# A minibinder against glycerol dehydrogenase

The target is glycerol dehydrogenase from Oscillospiraceae.

Target sequence: MRDGAQIILGAGRYIQTPGAAALAGREAKLFADRALVVAGRTAWEIAGPDVEKGLRESGVEYKVHPFSGFCSETTVGSIVADARTYGAKLVIGVGGGKCMDASKLAADRLGVRVVTVPTTAATCACYATVCIKYDDTGTPDCNEYCSQPVGAVLVDTELLSRRSPSRMLAAGIADAMAKYPEIDFSIRFVKGWDITIMPVSALQVAKSNTEKYFADAAESVRDVAAKRLTPVVDDILFTNLALTGLTSQLSSGSKQLAIAHGLYDAVSKLYKPQRARLLHGEIVSAGIPVQLAVNGYSEEYIEKNIRFLKELGTPTCISDLGIEPTGETLEAVLDFIFTNVGIDEPGLQRQIRKEFARVMK

Starting binder: SRRELSEALKERFRQALRRYRERRRALRAEGLSNAEIREELYNNLEDAVIAVVAMLILSQQNGGIFDFERFE

Backbone model:
């Protein structure tokens, strides 16, 4: 449970439209006249011209801080130091999930607001209050939560449909598909977590998102592969970024990690070359069949999810990750999951081990 | 008026919270697990929608922060 009775819900402003990256100056000006722009190299090549134009037209002074690597204490400390030296009163994050998390956490430590300009739909980091921290080796370390919502989220639908690979969209869909079953797992099996109206509400949003994905996700991925902005793409972008971010916020105080994200953490620790070639949601995708089975969902529903993930082109088994599905791999992964997720009941451990066979191929 | 509509939304949310908490408390007293309680409470879609909408609207009036104690 998060501290006391306070929850952060929503973003300050959320703008989803073609050309939204060029609105960065208008939105930044609402908070400050002077900003540090935290941007990955590729993201800046894609979005930088529009962001800079917007900042110049609105009279916002800015400095670009290159981002690479992970959201780590080293990276965040560098951003904070640069912002202080420059005198920035706002952080603008331009990039993918790691860049978003580093920008949000740096802004929080500086006591300033953050404006986010996602250049991929692979995560909801541009909207969510959680920041996933890594150590310097790229192993997930802990989660930190911002004390304020994102000031403005600028979702440029032209950029995301025409300048971002469809693989990124598919990975974001797969990552979001884990929300319902992992929250449900926490309610069913994790002790010390009070079932309040918030996680039940999160399940309702996540269920609605899952149904939208079943109906429209594959079409949206094909549309983005063809560089087309369509009403279906617009809906799926909103679902990936805003509704999934809201689901994360509604799960506040709960353990959001379960088996699918536990697999992501295990691969990130144990199989770094494979992790380096994969997206977050692609690894999560491979764990979804296990999560569904452990929750006790019907075989028909599990097969529906597997067919859906295959249609998206995301992994559904261990070998799809480039990892040999051996008994040694199984034991190493399970040992990490049980420890890291905190699963110590022998019956639940046996059930997870049994169902993990589904993906040991 | 906007004030009258806001007070009506707040009252509906209070009623939804009261129904949820009373039902949960009763089911817990019967010895039900979280999984069993989840099954009983999940099917009240109207109360979940009211809760999400109310918390979002009220949080936007307070810098994105919703405070249960202050609300109640």
């Amino acid at each position: 449970m998060r501290d006391g009775a306070q929850i952060i819900l929503g973003a300050g402003r959320y703008i989803q439209t073609p050309g939204a990256a060029a609105l960065a100056g208008r939105e930044a000006k609402l908070f400050a006249d002077r900003a540090l722009v935290v941007a990955g190299r590729t993201a800046w090549e894609i979005a930088g011209p529009d962001v800079e134009k917007g900042l110049r037209e609105s009279g916002v002074e800015y400095k670009v801080h290159p981002f690479s690597g992970f959201c780590s204490e080293t990276t965040v400390g560098s951003i904070v130091a640069d912002a202080r030296t420059y005198g920035a009163k706002l952080v603008i994050g331009v990039g993918g999930g790691k860049c978003m998390d580093a920008s949000k956490l740096a802004a929080d430590r500086l006591g300033v607001r953050v404006v986010t300009v996602p250049t991929t739909a692979a995560t909801c980091a541009c909207y969510a209050t959680v920041c996933i921290k890594y150590d310097d080796t790229g192993t997930p370390d802990c989660n930190e939560y911002c004390s304020q919502p994102v000031g403005a989220v600028l979702v440029d639908t032209e950029l995301l449909s025409r300048r971002s690979p469809s693989r990124m969209l598919a990975a974001g869909i797969a990552d979001a598909m884990a929300k319902y079953p992992e929250i449900d797992f926490s309610i069913r099996f994790v002790k010390g977590w009070d079932i309040t109206i918030m996680p039940v509400s999160a399940l309702q949003v996540a269920k609605s998102n899952t149904e939208k994905y079943f109906a429209d996700a594959a079409e949206s991925v094909r549309d983005v592969a063809a560089k087309r902005l369509t009403p279906v793409v617009d809906d799926i972008l909103f679902t990936n970024l805003a509704l999934t971010g809201l689901t994360s916020q509604l799960s506040s105080g709960s353990k959001q990690l379960a088996i699918a994200h536990g697999l992501y953490d295990a691969v990130s620790k144990l199989y770094k070359p494979q992790r380096a070639r994969l997206l977050h949601g692609e690894i999560v995708s491979a764990g979804i069949p296990v999560q569904l089975a452990v929750n006790g969902y019907s075989e028909e529903y599990i097969e529906k999810n597997i067919r859906f993930l295959k249609e998206l082109g995301t992994p559904t088994c261990i070998s799809d990750l480039g990892i040999e599905p051996t008994g040694e791999t199984l034991e190493a992964v399970l040992d990490f999951i049980f420890t890291n997720v905190g699963i110590d009941e022998p019956g639940l451990q046996r059930q997870i081990r049994k169902e993990f066979a589904r993906v040991m191929k | 008026s906007r004030r009258e509509l806001s007070e009506a939304l707040k009252e509906r949310f209070r009623q939804a919270l009261r129904r949820y908490r009373e039902r949960r408390r009763a089911l817990r007293a019967e010895g039900l697990s979280n999984a069993e309680i989840r099954e009983e409470l999940y099917n009240n879609l109207e109360d979940a929608v009211i809760a999400v909408v109310a918390m979002l609207i009220l949080s936007q009036q307070n810098g994105g922060i919703f405070d249960f104690e202050r609300f109640e």

All structures and mutation effects here are computed predictions, not measurements.

## The binder's strand and helices

With Y42M and D67N in place, the binder is predicted to match the starting design, which remains the running best. Binder Tyr42 lies against target Tyr180, Leu203, Gln204 and Lys207; methionine keeps only Leu203 and Gln204. On the binder's strand, Asn67 still touches target Gln6 but loses the aspartate's hydrogen bond. Neither that bond nor the aromatic ring seems essential.

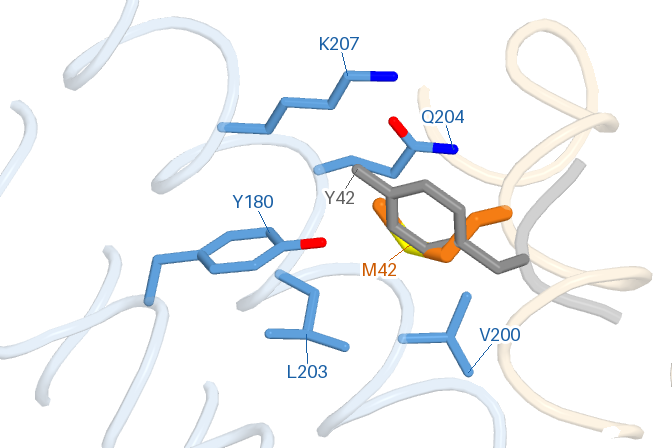
Y42M beside target Tyr180, Leu203, Gln204 and Lys207, with the old side chain gray, the new one orange and target residues blue. Throughout, dashed lines are the polar contacts of just the one model drawn; the text follows the consensus of the predictions, so the two can differ.

Bearing L56I and G64D, the binder is predicted to bind far less strongly, and it cannot be placed reliably. Binder Leu56 had rested on target Leu9 and Leu246, while binder Gly64 paired its backbone with that same Leu9. Isoleucine branches close to the backbone and aspartate lacks glycine's flexibility, so either could upset this fit.

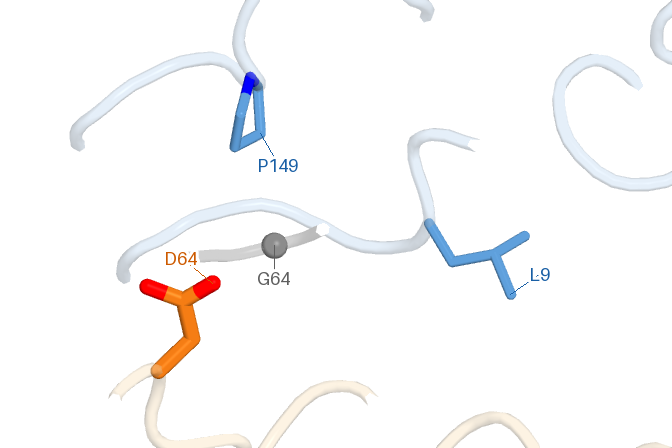
G64D overlaid on the earlier pose, near target Leu9 and Pro149.

The model says L17W, E39Q and D67Y greatly weaken the interface, leaving no trustworthy pose. In the running best, binder Leu17 touches target Ile197, Glu39 forms a salt bridge with target Arg188, and Asp67 bonds to target Gln6. Crowding by the large rings and loss of the charge pair are both plausible causes.

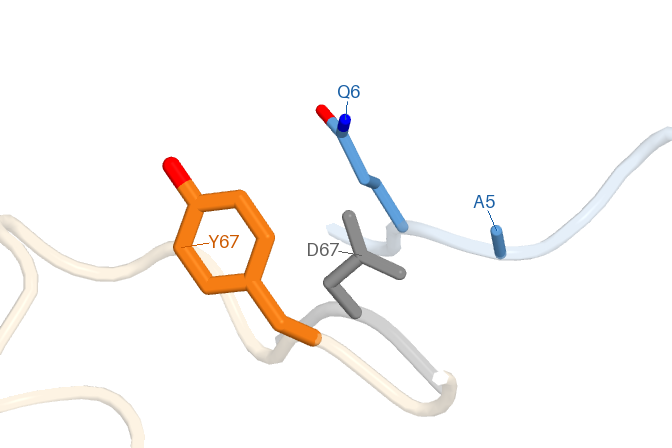
D67Y beside target Ala5 and Gln6.

If L45F and D67E are built in, the target is expected to find the binder an essentially unchanged partner. Binder Leu45 only grazes target Gln204, whereas phenylalanine reaches target Ile197, with no evident reward. Binder Glu67 preserves the hydrogen bond to target Gln6 despite its extra length.

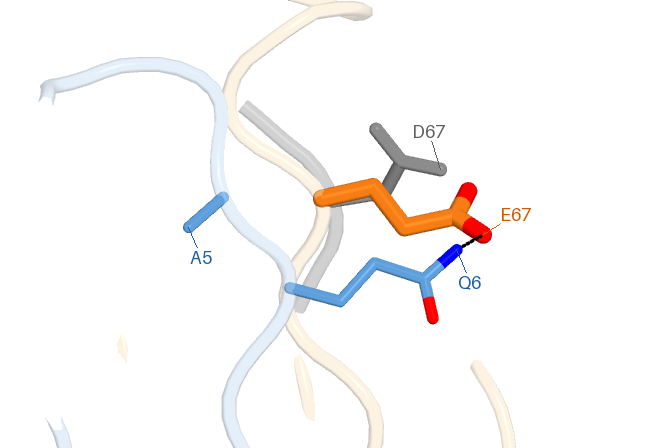
D67E beside target Ala5 and Gln6.

Predicted affinity after A48V, A51G and G63D stands about level with that of the running best. Binder Val48 extends alanine's contact with target Gln204 to Val200 and Ser201, and binder Asp63 gains a salt bridge to target Arg113. Glycine at 51, however, lets go of target Ile197, so gains and losses may cancel.

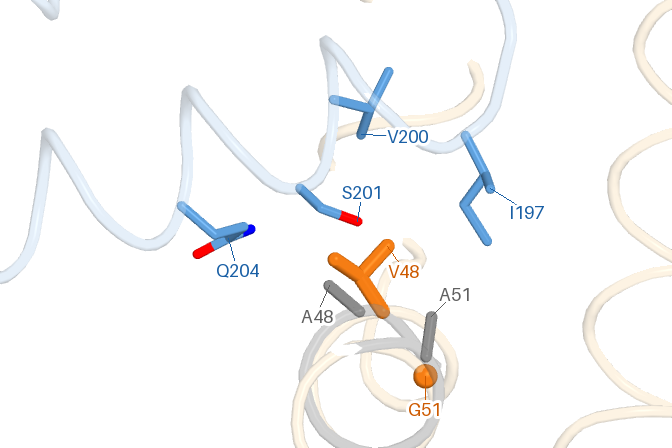
A48V and A51G with target Ile197, Val200, Ser201 and Gln204.

As far as modelled binding goes, combining R28F, M55Q and F68Y is highly detrimental, and the pose becomes uncertain. The binder gives up the charge that paired Arg28 with target Asp194. It also adds polarity where its Met55 met target Leu9 and its Phe68 met target Met198, which may suit those greasy partners poorly.

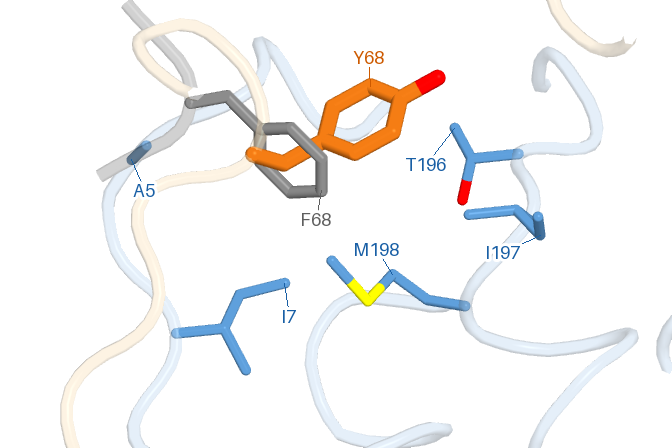
F68Y among target Ala5, Ile7, Ile197 and Met198.

With R28S, V52M and E69R in place, the binder is predicted to underperform the running best, with no dependable pose. Serine cannot make the salt bridge to target Asp194, and methionine may be too long where binder Val52 skimmed target Ser201, Val205, Leu246 and Leu250. Binder Glu69 had no stable contact, so its charge reversal is hard to interpret.

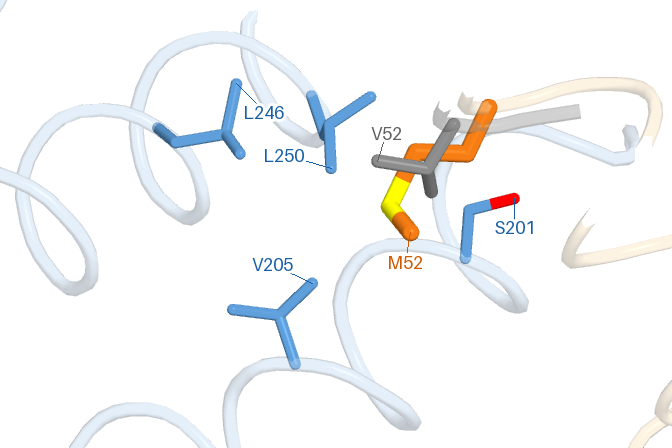
V52M facing target Ser201, Val205, Leu246 and Leu250.

## Around the target's Ile195 loop and its flanking helices

Bearing N34F, E39Q and S59M, the binder is expected to bind much less strongly, and its placement is unresolved. Binder Asn34 and Ser59 had hydrogen-bonded to the target backbone at Trp193 and Leu9, which their hydrophobic replacements cannot mimic. E39Q again removes the charge facing target Arg188, but its share cannot be separated out.

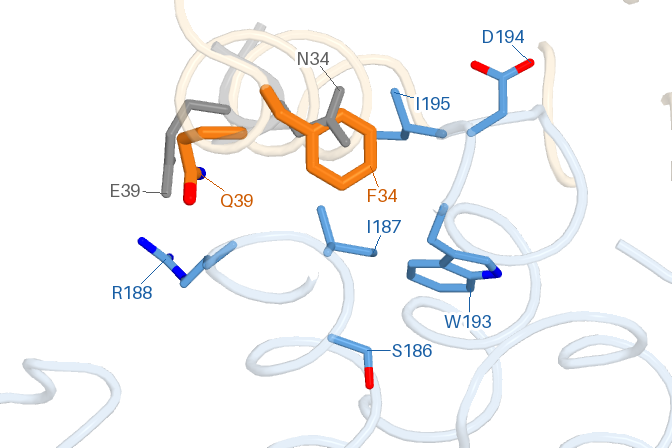
N34F and E39Q overlaid on the earlier pose, near target Arg188, Trp193 and Ile195.

The model says Y20F, R28K and A35S strengthen the interface, and this design becomes the running best. Binder Phe20 loses tyrosine's hydrogen bonds to the target backbone but lies against target Ile195, Thr196, Ile197 and Val200, a largely nonpolar patch that may suit a plain ring. Binder Lys28 keeps the salt bridge to target Asp194, while Ser35 only brushes target Arg188, which alanine had rested against. Nearby, binder Asn34 gains contact with that arginine and a bond to the backbone of target Val190. No single mutation can claim the gain.

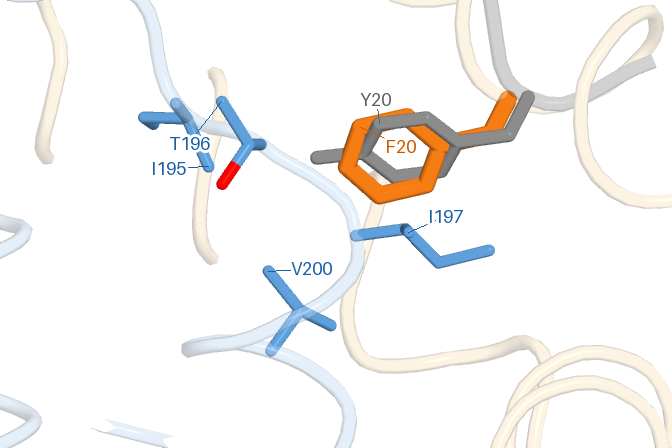
Y20F against target Ile195, Thr196, Ile197 and Val200.

If Y42M, D47N and E69G are added, the target is predicted to find the binder a far looser partner. Binder Met42 again loses target Tyr180, position 47 stays out of steady contact, and Gly69 trades packing on target Ala5 for a backbone hydrogen bond. Binder Asn34 also loses its new contacts. These modest shifts do not explain so large a drop, particularly as Y42M was tolerated earlier.

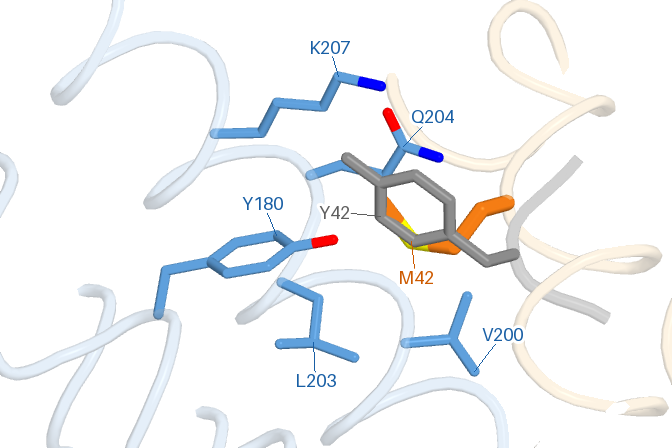
Y42M with target Tyr180, Leu203, Gln204 and Lys207.

Computed affinity after E39D and V52I stands below that of the running best. Binder Ile52 adds target Ser201 to valine's contact with target Leu250. The shorter Asp39 loses the salt bridge to target Arg188, and binder Arg38 loses its hydrogen bond to target Tyr180. The polar losses may outweigh the extra packing.

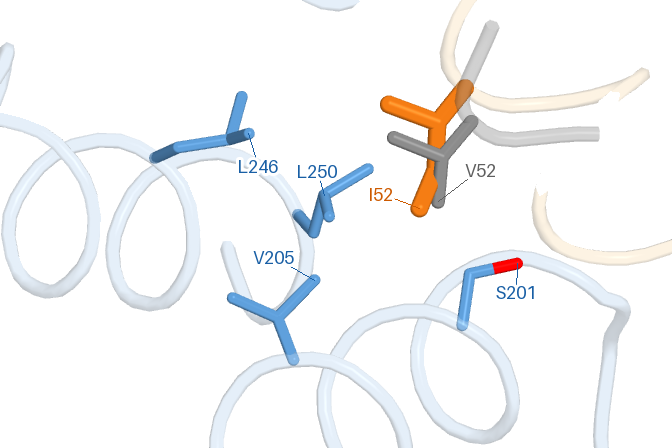
V52I facing target Ser201, Val205, Leu246 and Leu250.

As far as predicted binding goes, the combination of R38L, Y42M and A48V is beneficial, and all three are carried forward. Binder Arg38 had bonded to target Tyr180 and Asp184, but sat near the like charge of target Arg188. Leucine gives up those bonds and nestles against target Ile187, Ile195 and Leu203. Binder Met42 keeps target Leu203 and Gln204, and binder Val48 keeps target Ser201 and Gln204. Hydrophobic packing with less repulsion at 38 is a reasonable explanation, although R38L is not tested alone.

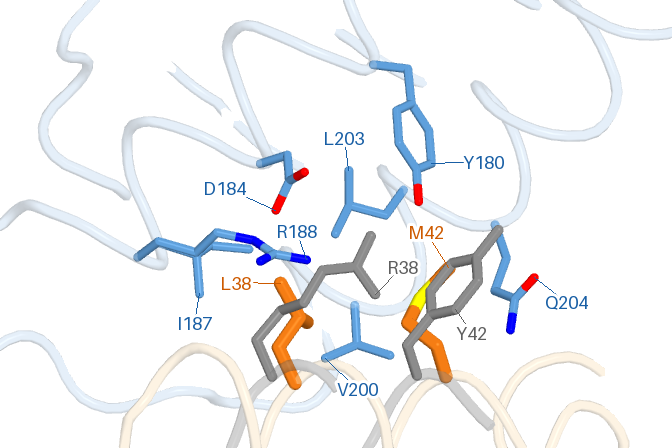
R38L and Y42M with target Tyr180, Asp184, Ile187, Arg188, Leu203 and Gln204.

With N34H and V52I in place, the binder is predicted to outbind the running best, and it takes over that role. Binder His34 hydrogen-bonds to the target backbone at Ile187, where asparagine had used Trp193, and it touches target Arg188 as well as Ile195. Binder Ile52 firms up a glancing contact with target Ser201. V52I also appeared in a losing design, so either histidine drives the gain or isoleucine's value depends on its surroundings.

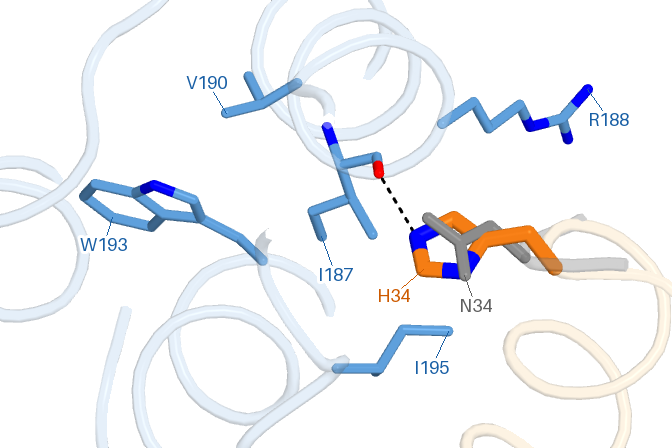
N34H among target Ile187, Arg188, Trp193 and Ile195.

## The binder's first helix and C-terminal segment

Bearing R24V and F68Y, the binder is modelled as binding far less strongly. Binder Arg24 reaches the backbone of target Ile195 with a hydrogen bond that valine's side chain cannot make. Binder Phe68 now lies on target Ile197 and Met198, and tyrosine retains only Met198. Either loss could matter.

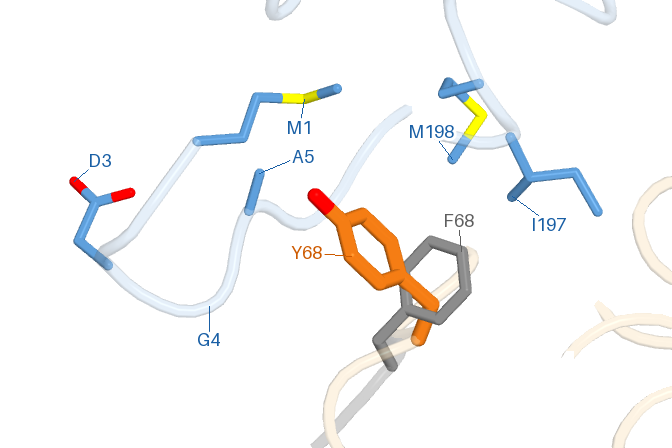
F68Y near target Ala5, Ile197 and Met198.

The model says R24V, K28R and F68Y sharply weaken the interface. Binder Arg28 forms a salt bridge with target Asp194, which lysine only grazes in the running best, and binder Tyr68 keeps both target Ile197 and Met198 this time. Neither rescues the design. That points toward the missing Arg24 hydrogen bond, though the tyrosine hydroxyl could carry its own cost.

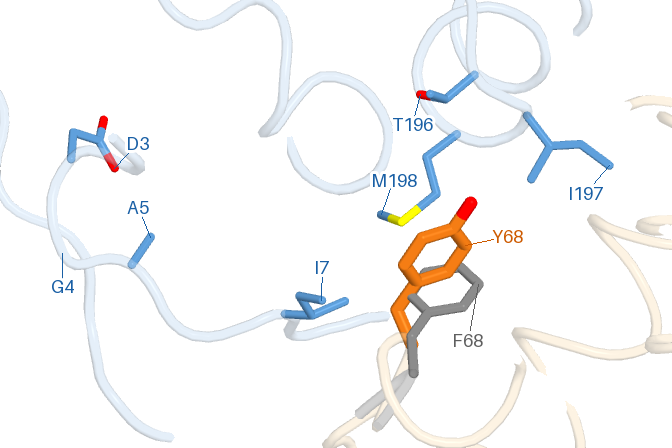
F68Y with target Ala5, Ile7, Thr196, Ile197 and Met198.

If E39D and D67N are introduced, the target is expected to find the binder much the same partner, and the running best stands. Binder Asp39 makes a salt bridge to target Arg188 that glutamate no longer holds, while Asn67 again drops the hydrogen bond to target Gln6. E39D broke this same bridge earlier, so its effect seems to depend on its neighbours.

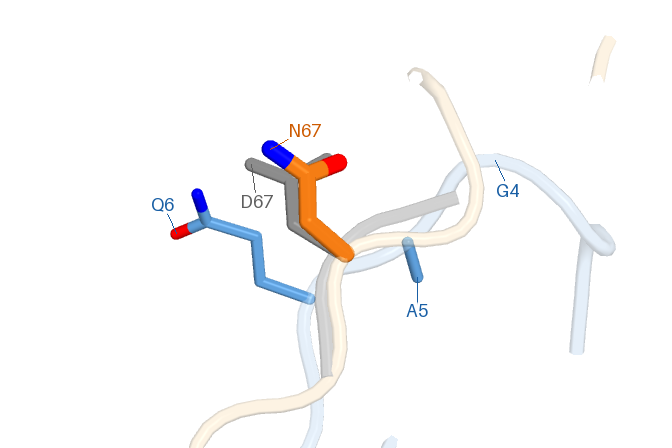
D67N beside target Gly4, Ala5 and Gln6.

Predicted affinity after R24V, M42W and F68P stands far below that of the running best. Binder Trp42 adds contact with target Tyr180 and Lys207 but loses its backbone bond to target Gln204. Binder Val24 touches target Ile195 without hydrogen-bonding, and Pro68 leaves target Ile197 and Met198 altogether. Every design with R24V also alters Phe68, so the two effects remain entangled.

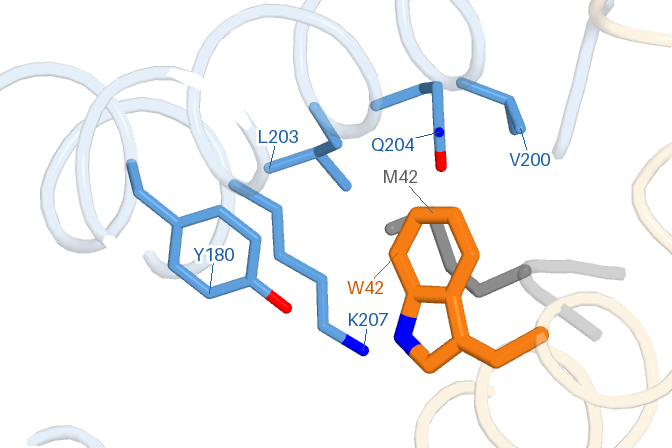
M42W beside target Tyr180, Leu203, Gln204 and Lys207.

## The whole interface

The best design is the one completed by N34H and V52I, which also carries Y20F, R28K, A35S, R38L, Y42M and A48V. It is predicted to bind far better than the start, with a confidently modelled interface.

Final binder: SRRELSEALKERFRQALRRFRERRRALKAEGLSHSEILEELMNNLEDVVIAIVAMLILSQQNGGIFDFERFE

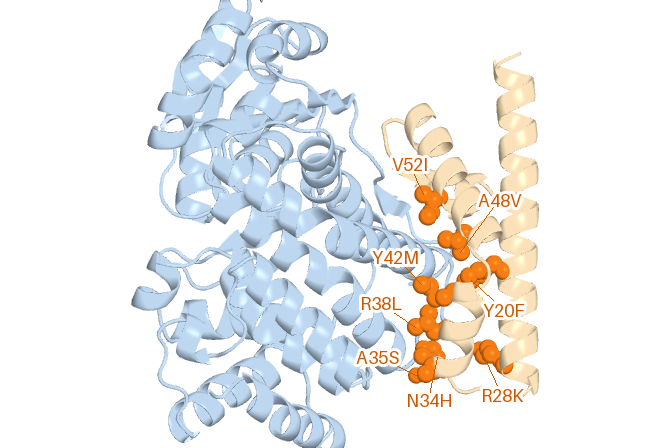
The final complex, with the target pale blue, the binder pale orange and side chains that differ from the start as orange spheres.

The predictions favor a mostly hydrophobic binder face over the target's Ile195 loop and adjoining helices. Binder Leu17, Phe20 and Ala51 cover target Ile197, and binder Ile37 and Leu38 cover target Ile195. Binder Met42, Val48 and Ile52 follow the target helix bearing Ser201, Leu203 and Gln204, while binder Phe68 meets target Ile197 and Met198.

The favored polar contacts go mainly to the target's backbone: binder Arg24 to Ile195, His34 to Ile187 and Gln60 to Ala11. Binder Gly64 and Phe66 pair their own backbones with target Leu9 and Ile7, with binder Leu56 packed alongside. Binder position 67 accepts aspartate, glutamate or asparagine, and designs that add salt bridges show no clear gain.

The predictions disfavor replacing binder Arg24 and Phe68 together, and altering Leu56 and Gly64 together. They also argue for caution with tryptophan at 17, an uncharged residue at 28, glutamine at 39 and hydrophobic residues at 34 and 59. All these mutations were made in combination, so each single-position preference remains an inference.